# Antibody Fv variants modelled against thioredoxin TrxB1_1

Target, thioredoxin TrxB1_1 from Actinomycetes (possibly a single domain): MPTVSLNHDTFESTVTDNSLVLVDFWASYCRPCHAFAPTYERSAQTHPDVVHAKVDTQTEPALAAAAGVRSIPTVMAFRDGVLVITSPVPCPRPSSKT

Starting Fv (heavy chain H: and light chain L:, each numbered sequentially): VH: EVQLVESGGGLVKPGGSLKLSCTASGFSISSRHMSWVRQTPEKRLEWVAFIKRGGSKKYYPDTVKGRFTISRDNAENTLYLQMSSLKSEDTAIYYCARLLILGGHYWGLGTTLTVSS VL: DIQMTQSPSSLSASLGGRVTITCKASQDIYKNLAWYQHKPGKGPRLLIHYSGILIPGIPSRFSGSGSGRDYSFSISNLEPEDVATYYCLQLYSGASFGAGTKLELK

Backbone model:
Amino acid sequence: MPTVSLNHDTFESTVTDNSLVLVDFWASYCRPCHAFAPTYERSAQTHPDVVHAKVDTQTEPALAAAAGVRSIPTVMAFRDGVLVITSPVPCPRPSSKT
Amino acid sequence: EVQLVESGGGLVKPGGSLKLSCTASGFSISSRHMSWVRQTPEKRLEWVAFIKRGGSKKYYPDTVKGRFTISRDNAENTLYLQMSSLKSEDTAIYYCARLLILGGHYWGLGTTLTVSS
Amino acid sequence: DIQMTQSPSSLSASLGGRVTITCKASQDIYKNLAWYQHKPGKGPRLLIHYSGILIPGIPSRFSGSGSGRDYSFSISNLEPEDVATYYCLQLYSGASFGAGTKLELK
Repeated sequence: MPTVSLNHDTFESTVTDNSLVLVDFWASYCRPCHAFAPTYERSAQTHPDVVHAKVDTQTEPALAAAAGVRSIPTVMAFRDGVLVITSPVPCPRPSSKT
Repeated sequence: EVQLVESGGGLVKPGGSLKLSCTASGFSISSRHMSWVRQTPEKRLEWVAFIKRGGSKKYYPDTVKGRFTISRDNAENTLYLQMSSLKSEDTAIYYCARLLILGGHYWGLGTTLTVSS
Repeated sequence: DIQMTQSPSSLSASLGGRVTITCKASQDIYKNLAWYQHKPGKGPRLLIHYSGILIPGIPSRFSGSGSGRDYSFSISNLEPEDVATYYCLQLYSGASFGAGTKLELK
């Protein structure tokens, strides 16, 4: 239901212990991250069967680097512990989406 | 800091059994998924066993399914590979490995099993 | 099981040169592909994961790319320490290694 903050110690277990996990890589200085946040929180409330996690790239720079995050916000999707989607989140405009 | 040390390899006749051990230090073995990987004399690397964090879910390729069993002892911080009905094709260097999904992979130095009549 | 076809089986190249190794998966693995270096008497060393993300501490002369079924790995500016066997590994469904590529210097 609520989003879950992850760190270097909890990332692996959260991703592997749940069948479907989304991870939002974000930072407090990131305006597009704030624009995306209401959508992500709504998704967490309406899809309680999916773990909605967040990684603060400022407090977890090594984890963000290991994940290969080059832009924020970026969402990763894990199914049964396997990364299946990496998608930068588009701005809230009518542009291409993935 | 993270170390994985395998032991228990040796010479075994076809049809025999052997149990390999891997002692971990620098982390708790119960907190991570663990694997056994072997290198054949032809220098191929083959995954042979996987145990999920928590210990109840285990996976094997068809080549060893039914003959190999991965297990662990959290109190001893030790991973095991029980092998039975051994074949000459099982001759290899066996490595214990911690394979993280975002990198940080750790391997031991290996222990050698030879299966020869 | 996912089959990984790695090519070539061996390479011989000069110091300072460039080599490229390829792996083809039997199905889409969604970039869940790693590249390993293995030297005799040592455990395998992870160089690259998720197709092209360089592990911290690995020199930038190592690179990887690819998606879907087709992946490649390159070493530029070859050094003597690069003599090793290189493997790809898929981690999308179980684990499968390529057959390896032995790199030698001329």

All structures and binding effects described here were computed, and none is an experimental observation.

## 1. Variant H:L102S

With H:L102S in CDR-H3, predicted affinity fell below that of the starting sequence. A hydrophobic side chain gave way to a small polar one, but neither Fv could be placed reliably on the target, so no contact could be blamed.

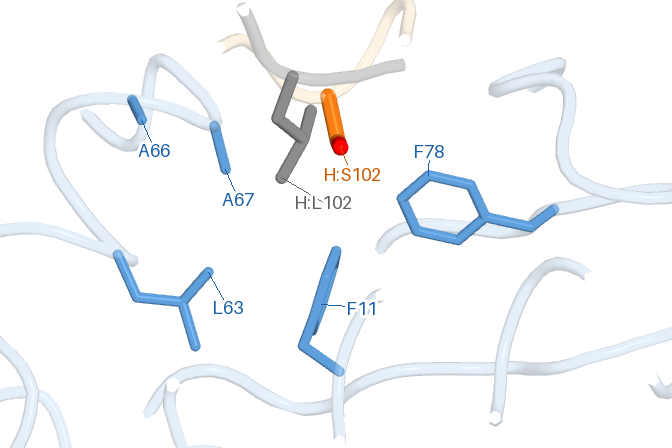
H:L102S near target Phe11, Leu63, Ala66, Ala67 and Phe78, with the old side chain in gray, the new one in orange and target residues in blue. Throughout, dashed lines are the polar contacts of just the one model drawn; the text counts only contacts that most of the models share.

## 2. Variant H:L100M, L:Y92R

Combining H:L100M in CDR-H3 with L:Y92R in CDR-L3 weakened the modelled interaction. The first substitution added flexibility and the second replaced an aromatic ring with a positive charge. The binding mode remained uncertain, and their effects could not be separated.

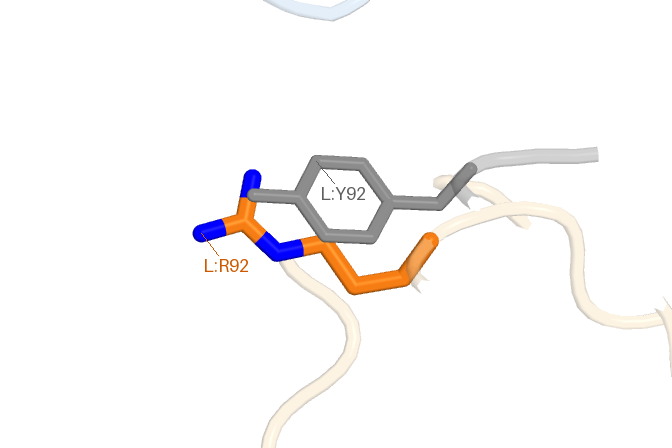
L:Y92R, with the parent laid onto the variant's pose and no target residue near enough to draw.

## 3. Variant H:L102K

The H:L102K variant was predicted to bind worse than the parent sequence. Lysine, like serine, made this CDR-H3 position more polar, and again there was no dependable model of the complex to explain the result.

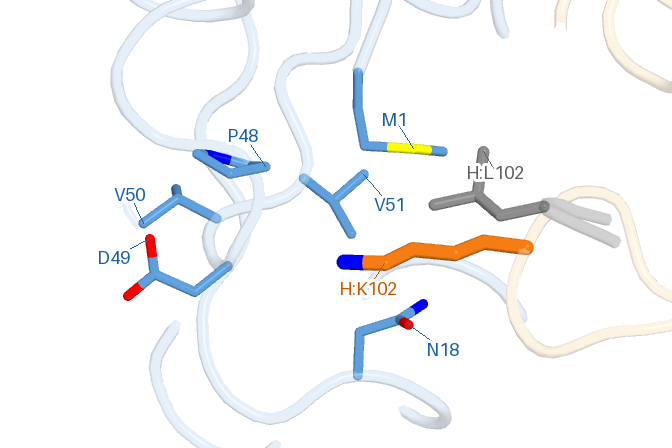
H:L102K near target Met1, Asn18 and Pro48 to Val51, with the parent laid onto the variant's pose.

## 4. Variant H:I101N, L:Y92F

Predicted affinity was lower with H:I101N and L:Y92F. These put a polar amide into CDR-H3 and removed a hydroxyl from CDR-L3. With the orientation of the Fv unresolved, neither could be tied to a contact.

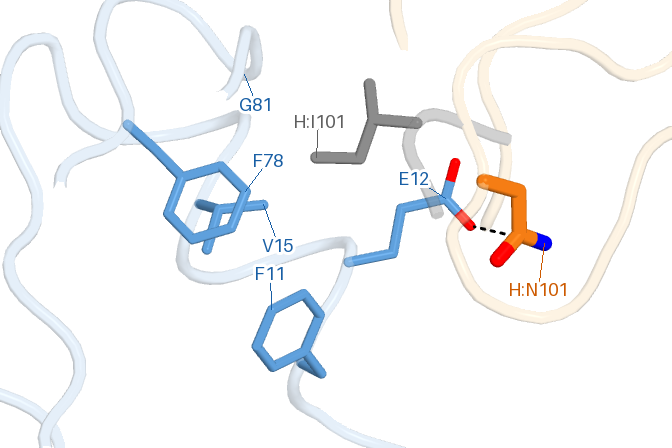
H:I101N near target Phe11, Glu12, Val15, Phe78 and Gly81.

## 5. Variant L:Y50W, L:Y92N

The pair L:Y50W and L:Y92N was predicted to bind more weakly. It enlarged an aromatic side chain in CDR-L2 and removed one from CDR-L3, without yielding a credible pose. The starting sequence remained the parent.

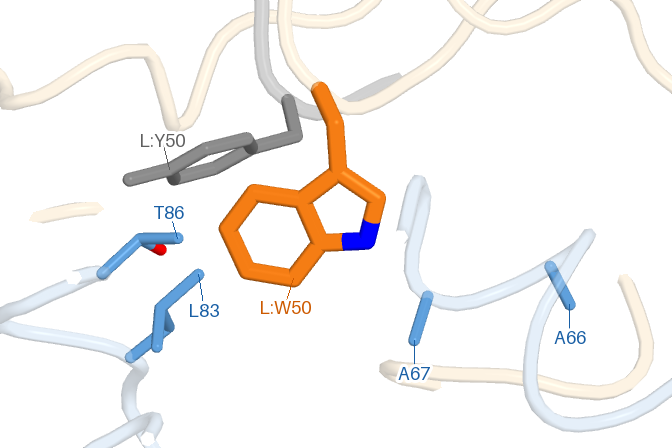
L:Y50W near target Ala66, Ala67, Leu83 and Thr86.

## 6. Variant L:Y50L

With L:Y50L in CDR-L2, the modelled interaction became stronger. The Fv now adopted a well-defined pose, in which L:Leu50 lay against target Ala67, in a helix, and Leu83, in a strand. A branched aliphatic side chain probably suited this nonpolar surface better than the longer, rigid tyrosine. This variant became the parent sequence.

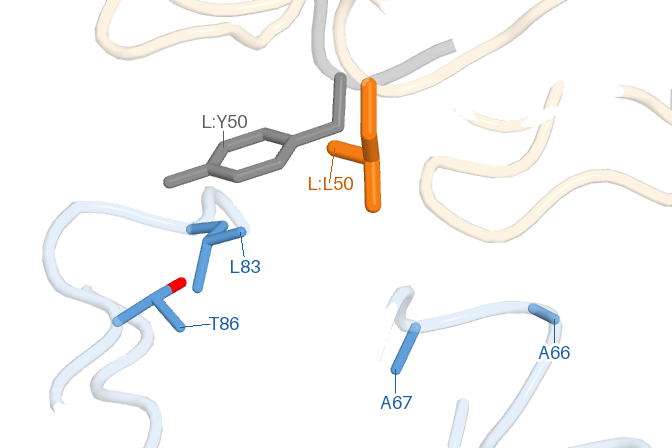
L:Y50L near target Ala66, Ala67, Leu83 and Thr86.

## 7. Variant L:Y30V

Predicted affinity rose with L:Y30V in CDR-L1. Both tyrosine and valine contacted target Val84, suggesting that an aliphatic group was enough for this strand residue. Elsewhere, H:Arg53 came to rest against target Asp17, while H:His33 and H:Lys52 lost hydrogen bonds to target Thr16. These mixed changes did not clearly explain the gain. The substitution was carried forward.

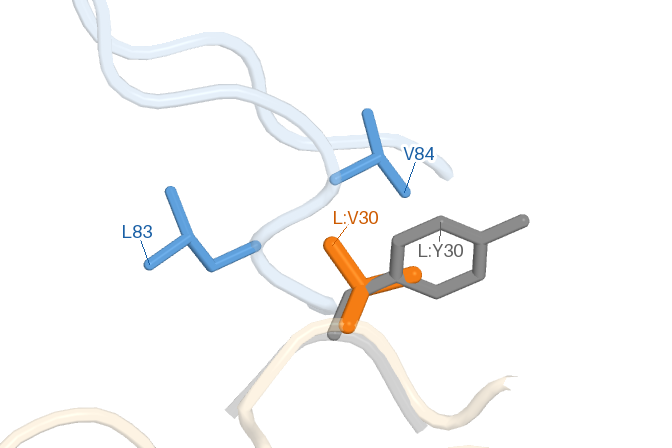
L:Y30V near target Leu83 and Val84.

## 8. Variant H:L100E, H:I101V

The CDR-H3 variant carrying H:L100E and H:I101V was predicted to bind more tightly. H:Ile101 had contacted target Val15, Phe78 and Gly81. The shorter valine kept Phe78, packed against Glu12 and formed a backbone hydrogen bond to that glutamate.

H:Glu100 touched target Glu12 as leucine had, but brought two negative charges close together, which is normally unfavorable. The new hydrogen bond may have outweighed that cost, although neither substitution was examined alone. Both entered the parent sequence.

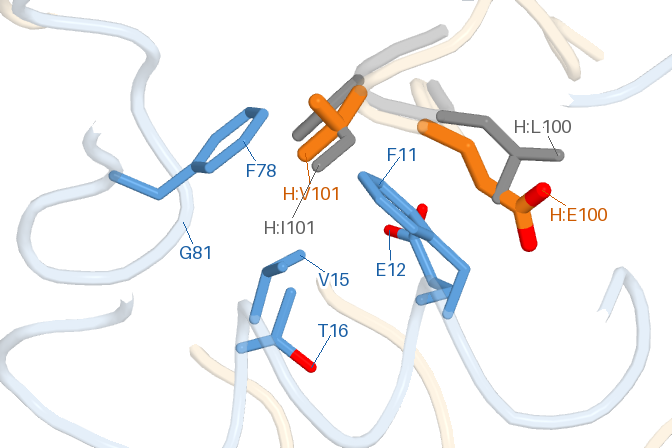
H:L100E and H:I101V near target Phe11, Glu12, Val15, Thr16, Phe78 and Gly81.

## 9. Variant H:H33R

H:H33R in CDR-H1 raised predicted affinity. Arginine preserved the histidine's packing against target Thr16 and added a salt bridge to Glu12 in the same helix. Its length and positive charge plausibly accounted for the gain, and may also have eased the repulsion between Glu12 and H:Glu100. It was retained.

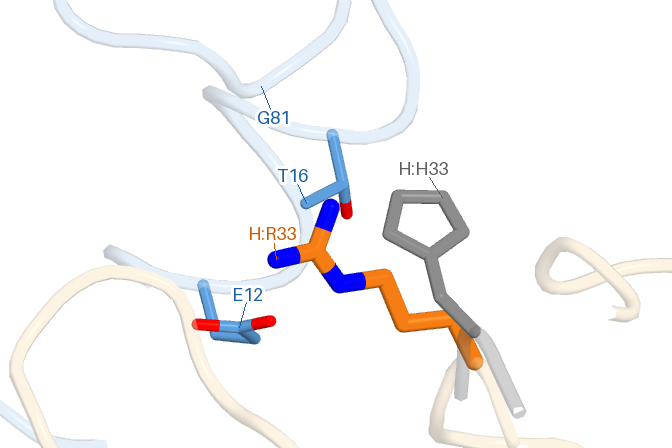
H:H33R near target Glu12, Thr16 and Gly81.

## 10. Variant L:L50R, L:I53E

Introducing L:L50R and L:I53E into CDR-L2 made the modelled interaction much weaker. L:Arg50 still touched target Leu83, and L:Glu53 kept the contact with Gly68 while forming a salt bridge to Arg70. L:His49 also gained packing against target Ala66.

However, H:Arg33 lost both its salt bridge to target Glu12 and its contact with Thr16. That loss, or the cost of placing charges against a largely nonpolar surface, may have outweighed the new ion pair. Both substitutions were discarded.

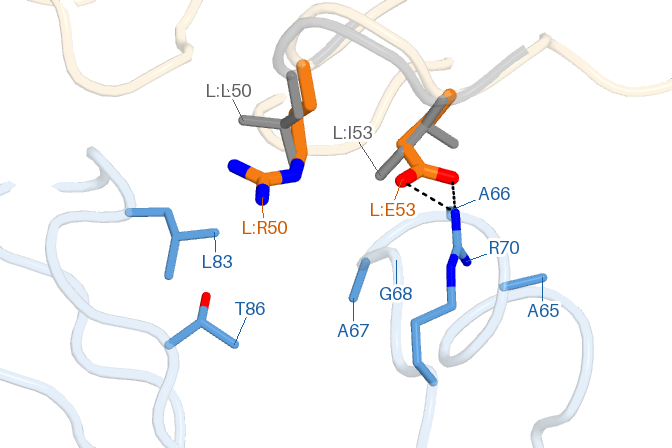
L:L50R and L:I53E near target Ala65 to Gly68, Arg70, Leu83 and Thr86.

## 11. Variant H:L102Y

Predicted affinity fell sharply with H:L102Y. In the parent sequence, H:Leu102 sat among target Phe11, Ala66 and Ala67. Tyrosine kept Phe11 but otherwise met Glu12, Val15 and Thr16, and the Fv shifted. L:Asn32 gained packing against target Leu83, but H:Arg33 lost Glu12 and Thr16, and H:Arg53 lost Ser13. The ring was probably too large for the space that leucine had filled between the helices.

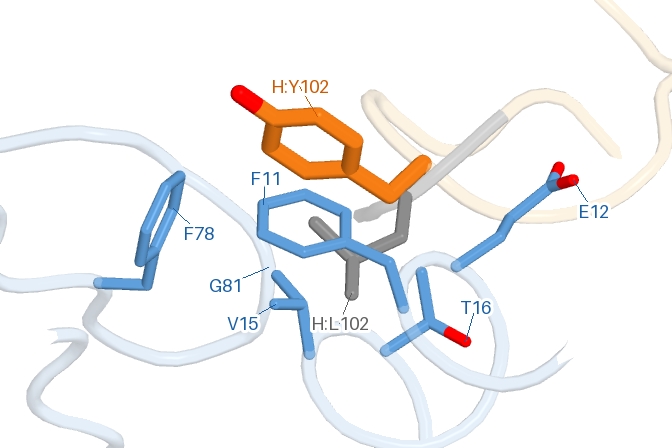
H:L102Y near target Phe11, Glu12, Val15, Thr16, Phe78 and Gly81, with the parent laid onto the variant's pose.

## 12. Variant L:N32W

The CDR-L1 variant L:N32W was predicted to bind far worse. L:Asn32 had formed a hydrogen bond to the backbone of target Leu83, whereas the tryptophan variant had no reliable pose at all. A small amide can reach the exposed backbone of a strand, and the bulky indole probably both removed that bond and crowded the site.

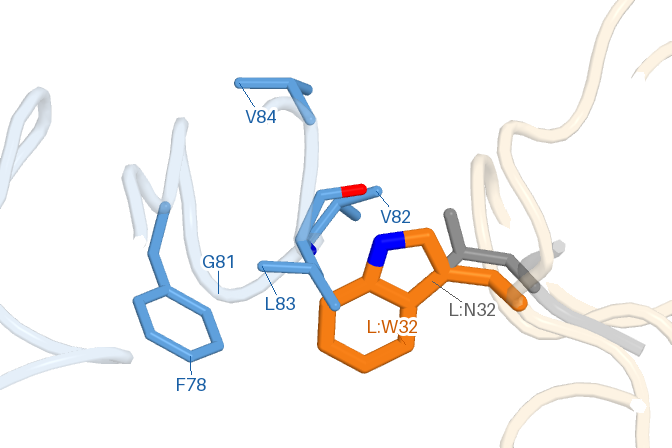
L:N32W near target Phe78 and Gly81 to Val84, with the variant laid onto the parent's pose.

## 13. Variant L:I53W

With L:I53W in CDR-L2, predicted affinity was much lower. Tryptophan maintained the isoleucine's contact with target Gly68, in a loop, and extended to Arg70. The contacts did not explain so large a decline, but reaching more of the target was evidently no guarantee of a better predicted fit.

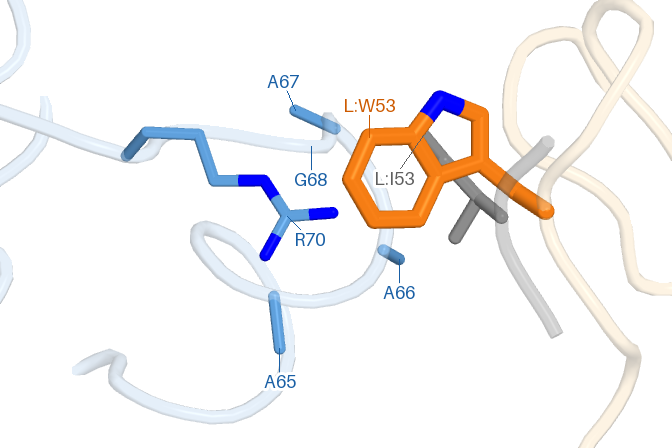
L:I53W near target Ala65 to Gly68 and Arg70.

## 14. Variant L:V30I

L:V30I left predicted affinity essentially unchanged. Isoleucine met target Val84 just as valine had, and its extra carbon found no new partner. The parent sequence kept valine.

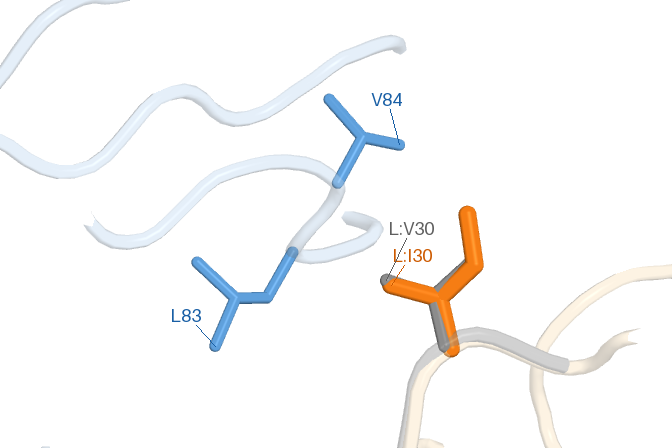
L:V30I near target Leu83 and Val84.

## 15. Variant H:R32G, L:V30L

Together, H:R32G in CDR-H1 and L:V30L strengthened the modelled interaction. H:Arg32 had only grazed target Glu12, as did glycine, and L:Leu30 preserved the contact with Val84. The differences appeared in CDR-H3, where H:Leu102 gained target Leu63 and H:Val101 lost its packing against Glu12. A small adjustment may have seated the leucine better, but it could not be assigned to either substitution. Both were carried forward.

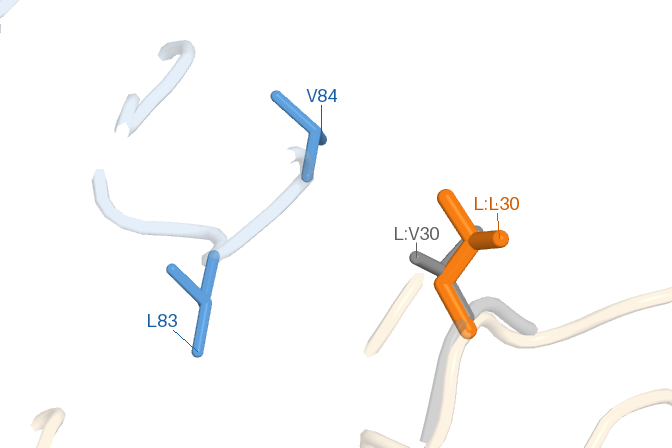
L:V30L near target Leu83 and Val84.

## 16. Variant H:G32S

The H:G32S variant was predicted to bind more weakly than its parent. Serine made no persistent contact with the target, and the CDR-H3 changes of variant 15 were reversed: H:Leu102 lost target Leu63, and H:Val101 again packed against Glu12. Since the Leu63 contact was absent with both arginine and serine, glycine may have helped indirectly, through its small size or backbone freedom.

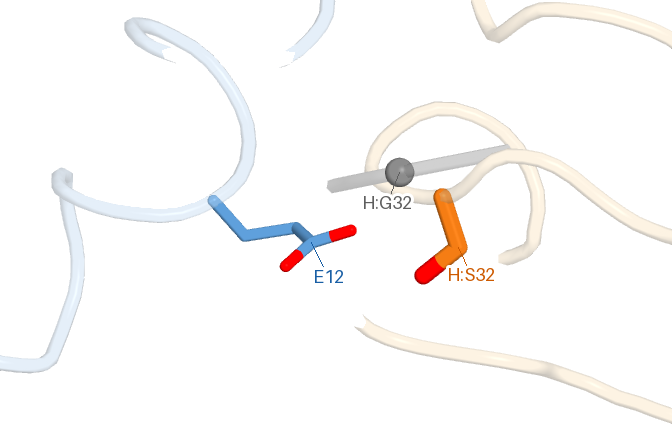
H:G32S near target Glu12.

## 17. Variant L:L50F, L:Y92N

Predicted affinity fell with L:L50F and L:Y92N. Phenylalanine kept the contact with target Leu83 and added Ala67, and H:Lys52 regained a hydrogen bond to the backbone of Thr16. Asparagine, however, only brushed target Val82, against which L:Tyr92 had packed. Either that lost hydrophobic contact or the return of a ring to light-chain position 50 could have been responsible.

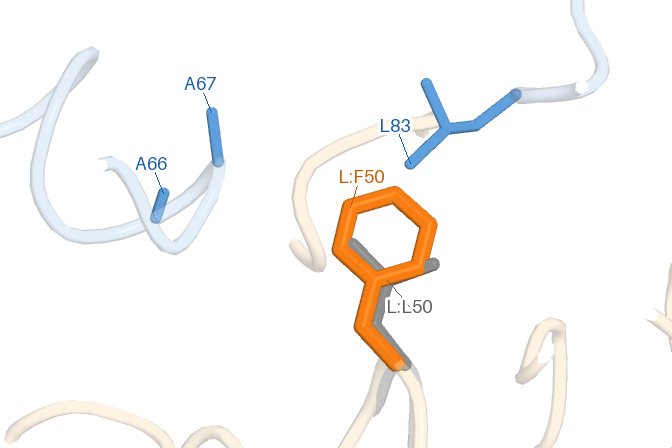
L:L50F near target Ala66, Ala67 and Leu83.

## 18. Variant H:L102S, L:L50M

The combination of H:L102S and L:L50M was predicted to bind far more weakly, and the Fv no longer had a trustworthy pose. In the parent sequence, H:Leu102 had contacted target Phe11, Leu63, Ala66 and Ala67, and L:Leu50 had contacted Leu83. Serine could hardly fill that hydrophobic site and had also been unfavorable in variant 1, making it the likelier cause, though methionine was not examined alone.

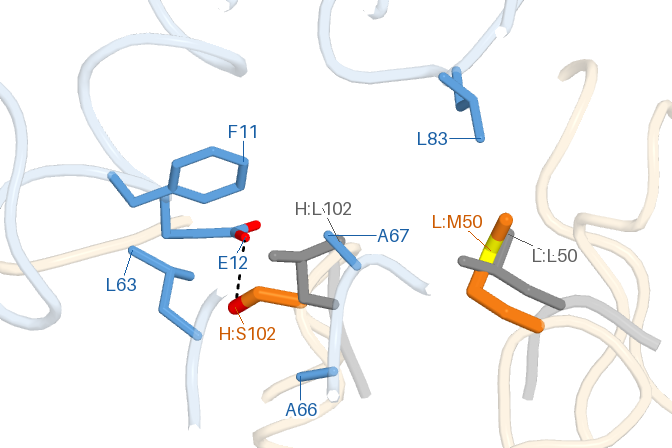
H:L102S and L:L50M near target Phe11, Glu12, Leu63, Ala66, Ala67 and Leu83.

## Final design and target preferences

The best design overall was variant 15: VH: EVQLVESGGGLVKPGGSLKLSCTASGFSISSGRMSWVRQTPEKRLEWVAFIKRGGSKKYYPDTVKGRFTISRDNAENTLYLQMSSLKSEDTAIYYCARLEVLGGHYWGLGTTLTVSS VL: DIQMTQSPSSLSASLGGRVTITCKASQDILKNLAWYQHKPGKGPRLLIHLSGILIPGIPSRFSGSGSGRDYSFSISNLEPEDVATYYCLQLYSGASFGAGTKLELK

It differed from the starting sequence by H:R32G, H:H33R, H:L100E, H:I101V, L:Y30L and L:Y50L. Its predicted affinity was far higher, and its interface was modelled with confidence.

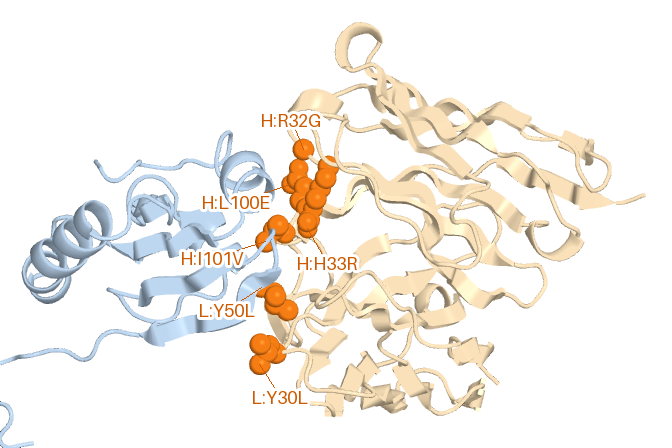
The final complex, with the target in pale blue, the Fv in pale orange and the side chains that differ from the start as orange spheres.

The predictions favored medium-sized aliphatic side chains against the target's nonpolar surface. H:Leu102 occupied the site formed by target Phe11, Leu63, Ala66 and Ala67, while H:Val101 covered Val15, Phe78 and Gly81. L:Leu50 met target Leu83, L:Ile53 met Gly68, and L:Leu30 met Val84, where valine and isoleucine also served. An aromatic residue, L:Tyr92, covered target Val82.

Around this core, the models favored positive charge facing the target's acidic helix, with salt bridges from H:Arg33 to Glu12 and from H:Arg53 to Asp17. H:Val101 also hydrogen-bonded to Glu12 through its backbone, while L:Asn32 and the framework residue L:His49 bonded to the backbone of target Leu83 and Ala66, respectively. Glycine was preferred to serine at heavy-chain position 32. H:Glu100 was tolerated beside target Glu12 but was never shown to help.

The predictions argued against polar or aromatic replacements for H:Leu102, tryptophan at light-chain positions 32 and 53, and the charged pair at light-chain positions 50 and 53. They also favored leucine over tyrosine at light-chain position 50, and disfavored new contacts gained at the expense of the H:Arg33 salt bridge.